# A minibinder against an Asgard flavodoxin-like protein

The starting design is an 83-residue minibinder that rests two helices and nearby loops against a flavodoxin-like domain-containing protein from the Asgard group.

Starting design: GKTVKVTANEDNVDFFEQLEEKLNEYIKENPDFSPEIIISLVKEVLESNGIKLISYSYTDKEIDLKFLYDDGEILKLKIEFFD

Target: MKRALVLYHSLFGNTKTVAMSLARGIEELGIEVDCMSIGEVDINEIPKHDLIAIGSPTHMIRPSKEMKEFLNQLRNIELRGLFGFSFDTRNESRMNKRSLLVLENSAARSIEGMMKRLKMKIIKPRVSSIVHGREGPLDIGAEEKFHQIGREIGTILTN

The two are predicted to dock like this:
């Protein structure tokens, strides 16, 4: 049986919410799914999964501090060939208002980069979810979007 | 024409590589740029993310900027110009 691990860091609950929606979607395809905070995971259990999904809020231009520390710990374990998926929650930047410089300020981009350096297989392109204001709410439809992504991941893992 | 290299005092390599790429695109399209315009563009990017400009200085060869995160950490950026 395939196993998936959905890990998150969450400050206000938004990243946790979409992580749980993702996990539910994967589980609906009969995959055993663990969903937990990065502070709760046993590092030695990570390589025992077929898919590792990792989500973080984007704080200003980077992952949360806790997520950065966690990603550095991953450098010390063997994850080559495992499937990876990254996601984040972030505010919509005013840079999208015709700024002369348009940059992607995404923790998911950083996480995906680490997964590639670890030689993981990216199962689907990274996804961002918009959070309104400092603490929420999530953009309308975010939970259903992540649930559907989870079902798509589960389909890939079962084929 | 001129090119730039961006370096920072922190490990967010991906973001600063993006910034470097975008500044080089801007300079290619705007060869008569001034240091003050480059500073304004970088300020806009970082302040739109809540990271506030504290100070800057420049010479003909480089711009140095300091920004402040909301937790008090200082981001130092150096933008070096090459012919």
């Amino acid at each position: 049986m395939k196993r998936a691990l959905v890990l998150y860091h969450s400050l206000f609950g938004n990243t946790k919410t979409v992580a749980m929606s993702l996990a539910r979607g994967i589980e609906e395809l009969g995959i055993e799914v663990d969903c937990m905070s990065i502070g709760e995971v046993d590092i030695n259990e990570i390589p025992k999964h077929d898919l590792i999904a990792i989500g973080s809020p984007t704080h200003m231009i980077r992952p949360s501090k806790e997520m950065k520390e966690f990603l550095n710990q991953l450098r010390n374990i063997e994850l080559r060939g495992l499937f990876g998926f990254s996601f984040d929650t972030r505010n919509e930047s005013r840079m999208n208002k015709r700024s002369l410089l348009v940059l992607e300020n995404s923790a998911a981009r950083s996480i995906e980069g680490m997964m590639k350096r670890l030689k993981m297989k990216i199962i689907k392109p990274r996804v961002s979810s918009i959070v309104h204001g400092r603490e929420g709410p999530l953009d309308i439809g975010a939970e259903e979007k992540f649930h559907q992504i989870g079902r798509e991941i589960g389909t890939i893992l079962t084929n | 024409g001129k090119t730039v290299k961006v370096t920072a005092n922190e490990d967010n390599v991906d973001f600063f590589e993006q910034l470097e790429e975008k500044l080089n695109e801007y300079i290619k399209e705007n060869p008569d740029f001034s240091p003050e315009i480059i500073i304004s563009l970088v300020k806009e990017v970082l302040e739109s993310n809540g990271i506030k400009l504290i100070s800057y200085s420049y010479t003909d060869k480089e711009i140095d900027l300091k920004f402040l995160y909301d937790d008090g950490e200082i981001l130092k950026l150096k933008i070096e110009f090459f012919d």

The binder's helices cover a hydrophobic loop bearing target L100, L101 and L103, with target R109 nearby. Its loops and strands meet another loop, running from target H59 to R62. Below, residues belong to the binder unless marked as the target's.

Nothing here was measured: all structures and outcomes are computational predictions. Each step mutates the incumbent, the best design so far, and its mutations carry forward only if the variant replaces it.

## The helical face and its surroundings

Q: Step 1 changes E to F at position 10, Q to L at 18, E to Q at 44 and N to K at 49. E10 forms a salt bridge with target R62, while Q18, E44 and N49 hydrogen-bond to the target's E104 backbone, S99 and N105, respectively. What follows?

A: Predicted affinity is lower, and no reliable pose emerges. Disturbing several polar contacts may be responsible, but no single mutation can be blamed.

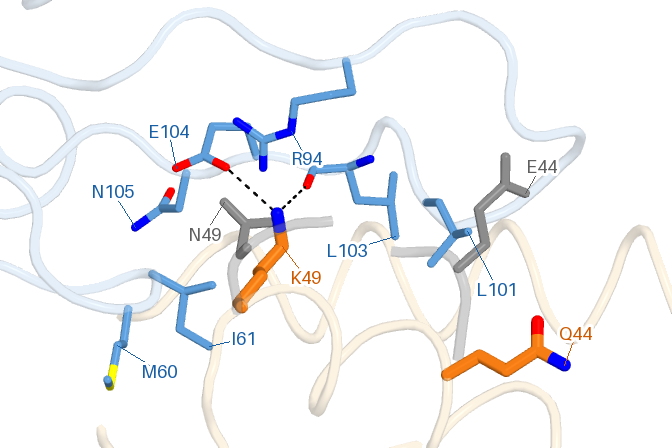
N to K at position 49 and E to Q at 44 near target I61, L101 and N105, with old side chains gray, new ones orange and target residues blue. Dashes in these pictures mark polar contacts in a single prediction; some don't hold up in repeat predictions, and the text doesn't count them.

Q: Step 2 changes E to S at position 44, shortening the side chain that bonds to target S99. Does it matter?

A: The mutation is predicted to be neutral, so the incumbent stays. S44 hydrogen-bonds to the backbone of target L100, which may compensate.

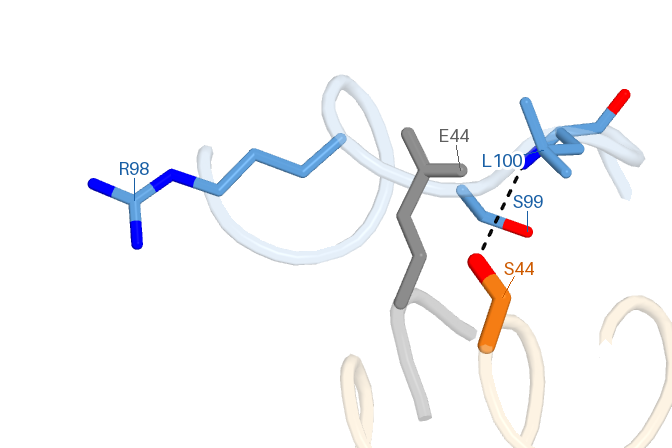
E to S at position 44, beside target R98, S99 and L100.

Q: Step 3 changes Q to M at position 18, which touches target L103, E104 and R109, and E to D at 47, which has no steady contact. How does it fare?

A: It comes out about level in the prediction and is not kept. Its placement is uncertain, so contacts cannot explain the tie.

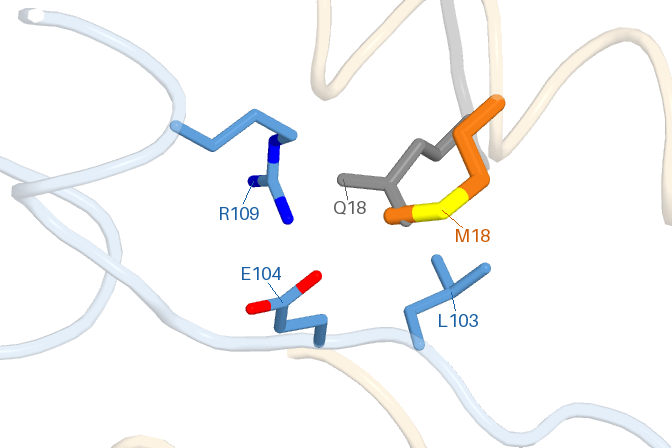
Q to M at position 18, near target L103, E104 and R109.

Q: Step 4 alters the first helix: F to R at position 16, against target I61, and K to L at 22, against target L103. What is the effect?

A: The pair is predicted to be tolerated, without displacing the incumbent. L22 still meets target L103, while R16 finds no lasting partner. The F16 contact seems dispensable in this design, unless L22 offsets its loss.

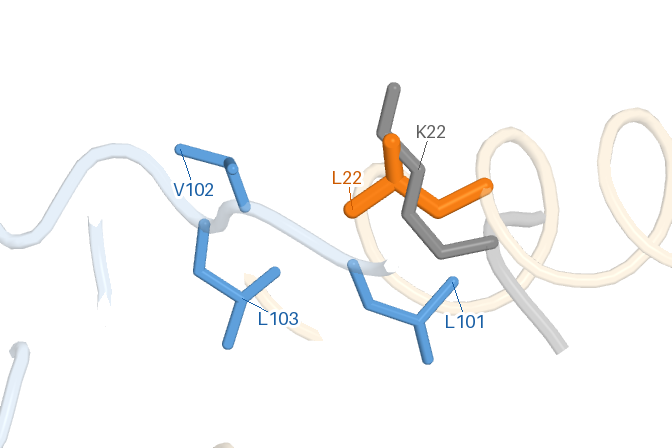
K to L at position 22, near target L101, V102 and L103.

## Around the two target loops

Q: Step 5 changes L to M at position 19, a helix residue touching target L103, and Y to H at 69, a strand residue lying against target M60 and R62. What happens?

A: The variant underperforms in silico and cannot be placed confidently. Histidine may cover target M60 less well, though either mutation could be responsible.

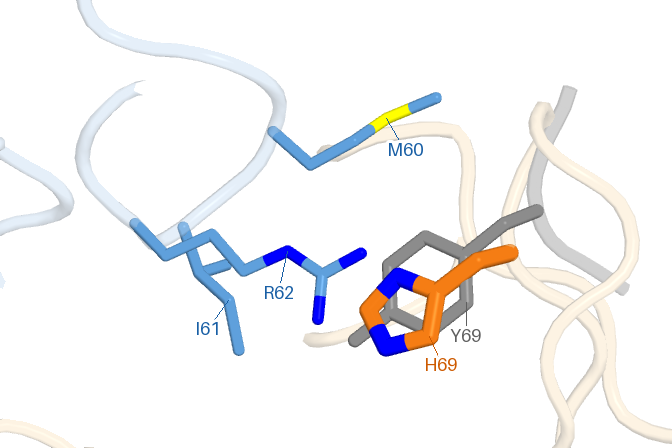
Y to H at position 69, beside target M60, I61 and R62.

Q: Step 6 changes V to I at position 45, where the second helix meets target L101 and L103. What does the extra carbon do?

A: Predicted affinity is essentially unchanged, and valine stays. I45 also reaches target M95, but more hydrophobic contact here apparently adds little.

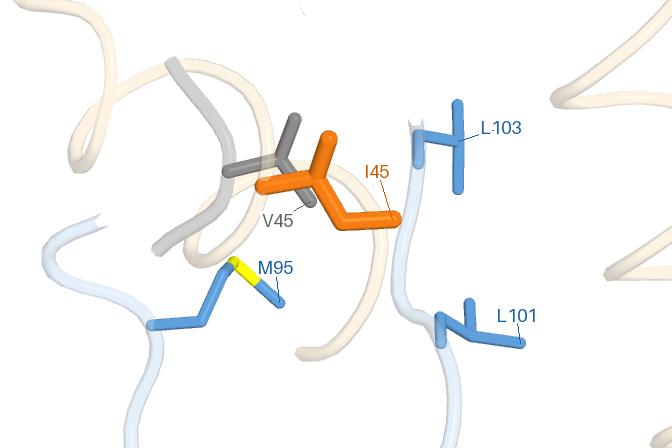
V to I at position 45, among target M95, L101 and L103.

Q: Step 7 changes K to N at position 22, G to D at 50, D to T at 70 and E to R at 73. K22 touches target L103, G50 grazes target M60, D70 hydrogen-bonds to target H59, and E73 pairs with target R62. What results?

A: The set is predicted to be deleterious, with no dependable pose. Placing arginine by target R62 could cause repulsion, but that mutation is not isolated.

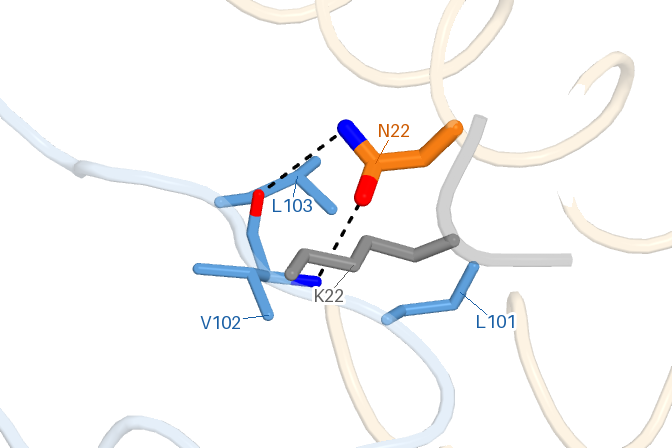
K to N at position 22, near target L101, V102 and L103.

Q: Step 8 changes S to E at position 40, in the second helix, and F to K at 82, in the last strand. Neither steadily touches the target. What is expected?

A: The prediction hardly moves, and neither is kept. Both new side chains also lack steady contacts, which probably explains it.

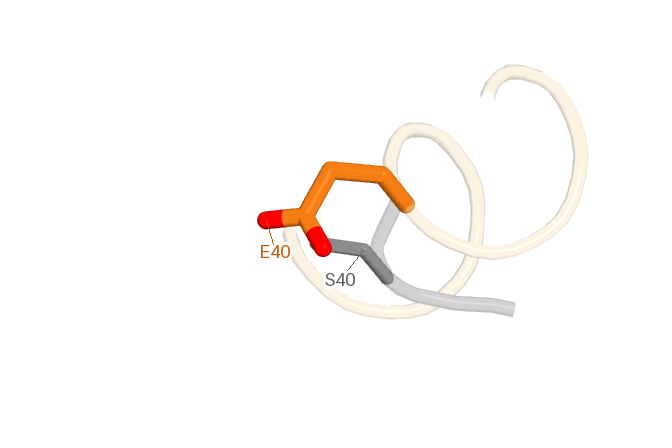
S to E at position 40, with no target residue close enough to draw.

## The arginine-rich edge

Q: Step 9 changes Q to E at position 18, which lies against target L103 and R109 and bonds to the target's E104 backbone. How does a charge fare here?

A: Predicted affinity is higher, making this the incumbent. E18 keeps those contacts and forms a salt bridge with target R109, while D14 loses its own. Glutamate likely adds attraction while preserving glutamine's shape.

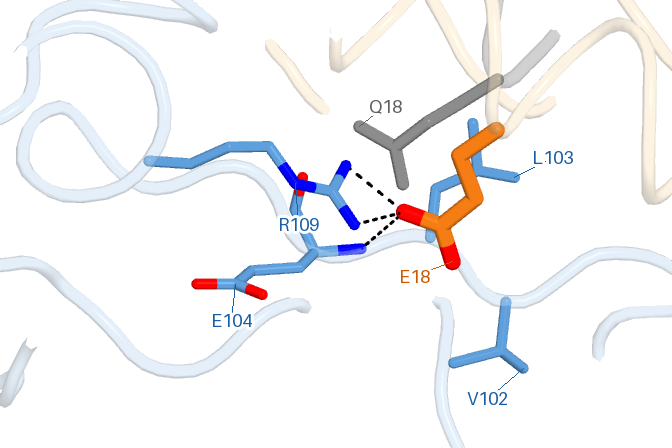
Q to E at position 18, beside target L103, E104 and R109.

Q: Step 10 changes E to W at position 18, replacing that partner of target R109 with an aromatic ring system. What follows?

A: The variant comes out far behind in the prediction, without a trustworthy pose. Tryptophan gives up the charge and is probably too bulky for the site.

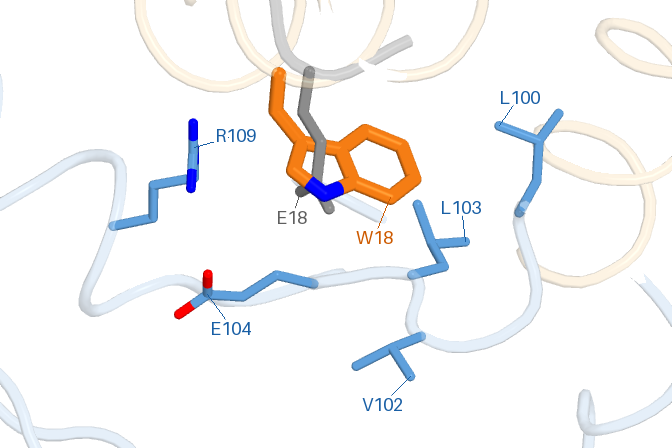
E to W at position 18, near target L103, E104 and R109.

Q: Step 11 changes D to E at position 11, a loop residue now paired with target R75. Does length matter?

A: The change is predicted to be neutral and is not retained. E11 makes the same salt bridge, suggesting that either acid can reach.

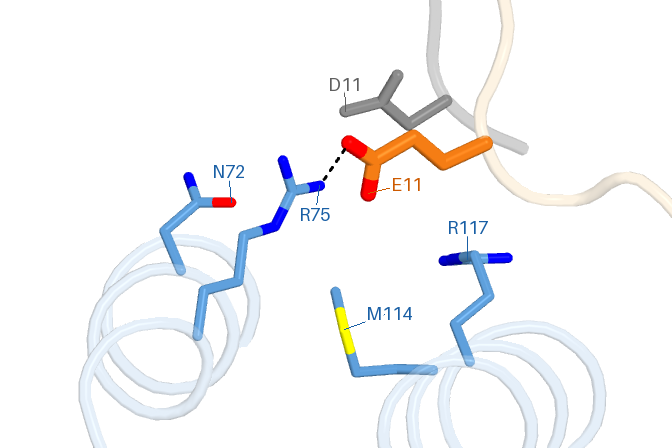
D to E at position 11, near target N72, R75 and R117.

## The surface around target I61 and R62

Q: Step 12 changes D to L at position 11, F to L at 16, I to K at 51 and Y to F at 69. D11 pairs with target R75, and the others together cover target M60, I61 and R62. How does it fare?

A: The combination is predicted to be severely damaging, and its pose is unresolved. A lost salt bridge and a lysine facing hydrophobic surface are both plausible causes.

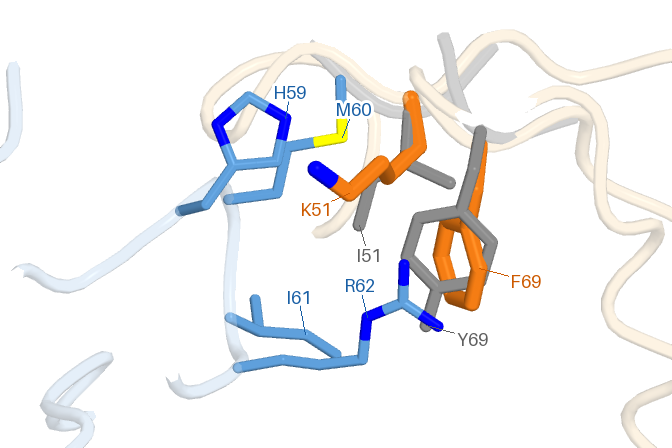
Y to F at position 69 and I to K at 51 near target H59 to R62, with the variant laid onto the earlier pose.

Q: Step 13 changes D to E at position 11, N to F at 12, F to Y at 15 and N to H at 30, all in loops. D11 pairs with target R75, N12 bonds to target I61 and S110, F15 touches target I61, L103 and E104, and N30 has no steady partner. What happens?

A: The variant outperforms the incumbent in silico and replaces it. F12 rests on target R62, and Y15 meets target R62, P63, K68 and S110. E11 only brushes the target, and H30 stays free. Elsewhere, Y69 gains a hydrogen bond to the target's M60 backbone. Aromatic packing against arginine may help, though the credit cannot be divided.

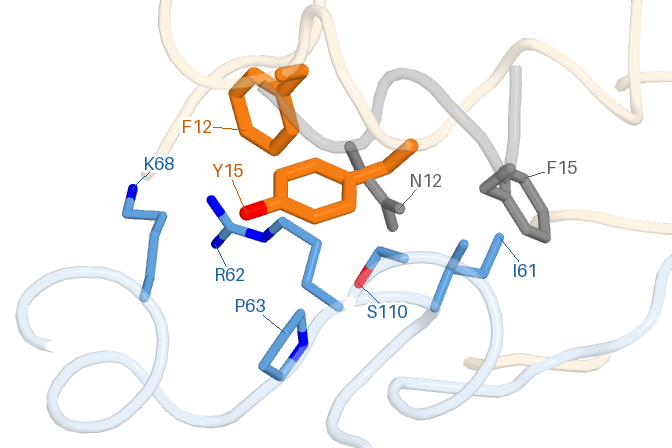
F to Y at position 15 and N to F at 12 near target R62, P63 and K68, with the old binder laid onto the new pose.

## The first helix and the loop before it

Q: Step 14 changes T to S at position 3, a strand residue without target contacts, and E to Q at 18. E18 pairs with target R109 but now also sits near the charge of target E104. What results?

A: Predicted affinity is much higher, and both mutations carry forward. Q18 keeps the packing and backbone hydrogen bond, while S3 makes no steady contact. Relief of repulsion plausibly outweighs the lost salt bridge, although S3 may contribute.

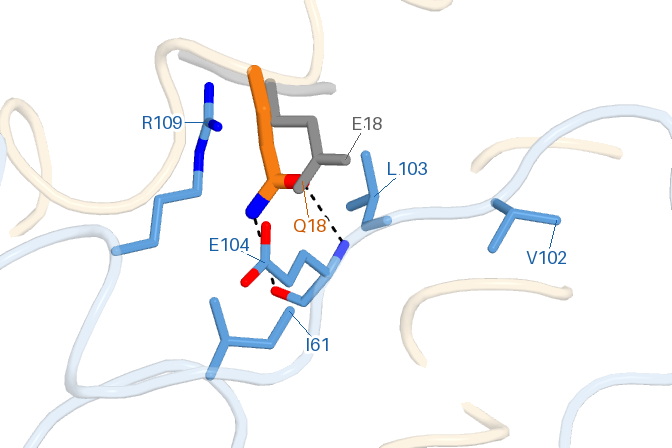
E to Q at position 18, beside target L103, E104 and R109.

Q: Step 15 changes F to K at position 12, V to H at 13, Y to F at 15 and H to N at 30. F12 and Y15 lie against target R62, while V13 and H30 lack steady contacts. What is the effect?

A: It underperforms heavily in silico, with no reliable placement. Lysine near target R62 or loss of the tyrosine hydroxyl might unsettle the loop.

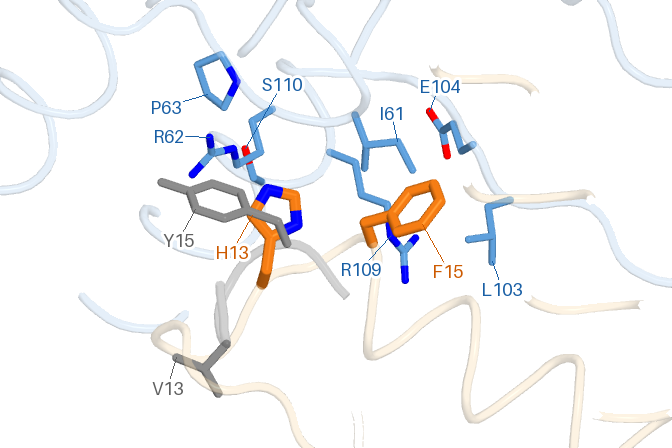
Y to F at position 15 and V to H at 13 near target R62, P63 and S110, with the variant laid onto the earlier pose.

Q: Step 16 changes F to L at position 16, which touches target I61. How do these hydrophobic residues compare?

A: Leucine is predicted to be strongly deleterious. It loses target I61, and both F12 and Y15 leave target R62. Since arginine was tolerated in step 4, the ring may have become important as a support for the remodelled loop.

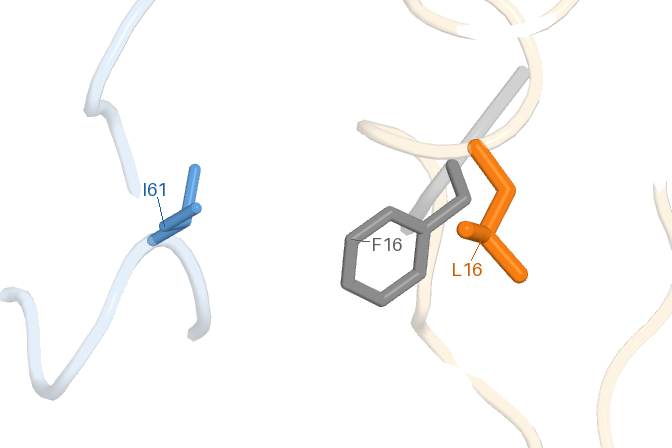
F to L at position 16, beside target I61.

Q: Step 17 changes Q to E at position 18, against target L103, E104 and R109, and K to T at 76, a strand residue off the interface. What is expected?

A: The variant comes out behind in the prediction. E18 regains the salt bridge to target R109 but again approaches the like charge of target E104. That proximity appears only after the loop mutations, which may explain the contrast with step 9. An effect of T76, which has no steady contact, is not excluded.

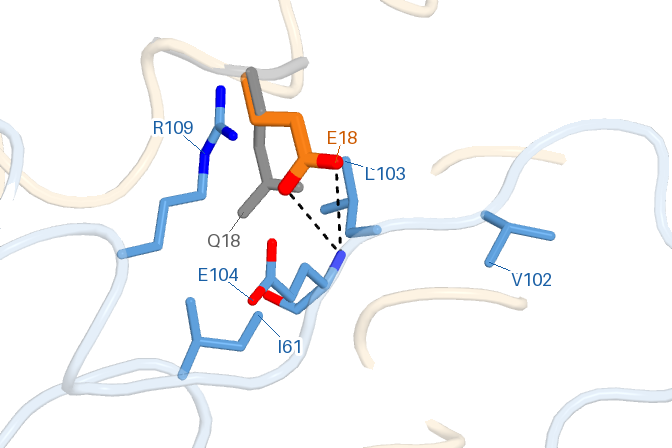
Q to E at position 18, near target L103, E104 and R109.

## The second helix

Q: Step 18 changes V to A at position 45, now touching target M95, L101, V102 and L103, and F to K at 82, which has no target partner. What follows?

A: The pair is predicted to be beneficial and is kept. A45 touches only target L103, L46 gains contact there, and E44 regains its bond to target S99. K82 stays free. Alanine may let the helix settle differently, but neither mutation is tested alone.

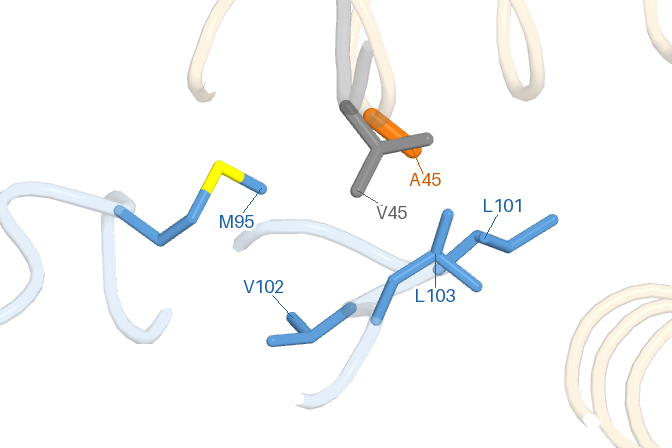
V to A at position 45, among target M95, L101, V102 and L103.

## The whole interface

The best design overall comes from step 18 and is far ahead of the start in the prediction, with a confidently modelled interface. Its new residues are S3, E11, F12, Y15, H30, A45 and K82.

Final design: GKSVKVTANEEFVDYFEQLEEKLNEYIKEHPDFSPEIIISLVKEALESNGIKLISYSYTDKEIDLKFLYDDGEILKLKIEFKD

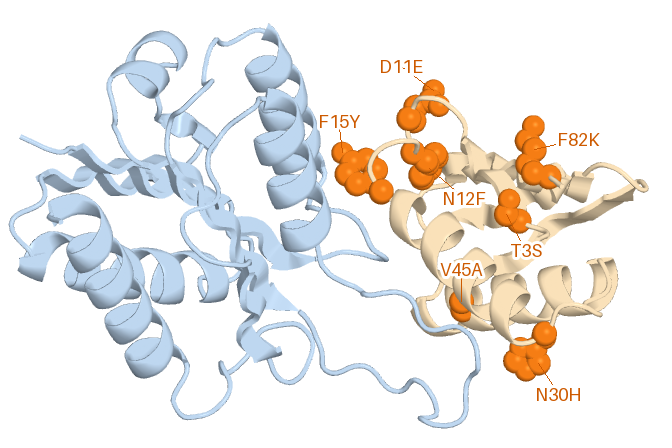
The final complex, with the target pale blue, the binder pale orange and side chains that differ from the start as orange spheres.

The predictions favor a hydrophobic face over target L100, L101 and L103, supplied by L19, L23, Y26, L41 and L46, with a small residue sufficing at 45. Around target M60 to P63, they favor aromatic rings at 12, 15, 16 and 69, alongside nonpolar I51. With that aromatic loop in place, the preferred designs have neutral glutamine at 18, bonded to the target's E104 backbone.

Acids line the modelled rim: D14 pairs with target R75 and R117, E17 with target R117 and E73 with target R62, while D70 bonds to target H59. The predictions argue against tryptophan at 18 and, beside the aromatic loop, leucine at 16. Less certainly, because these came with other mutations, they disfavor an acid at 18 in that setting and positive charges at 12, 49, 51 or 73.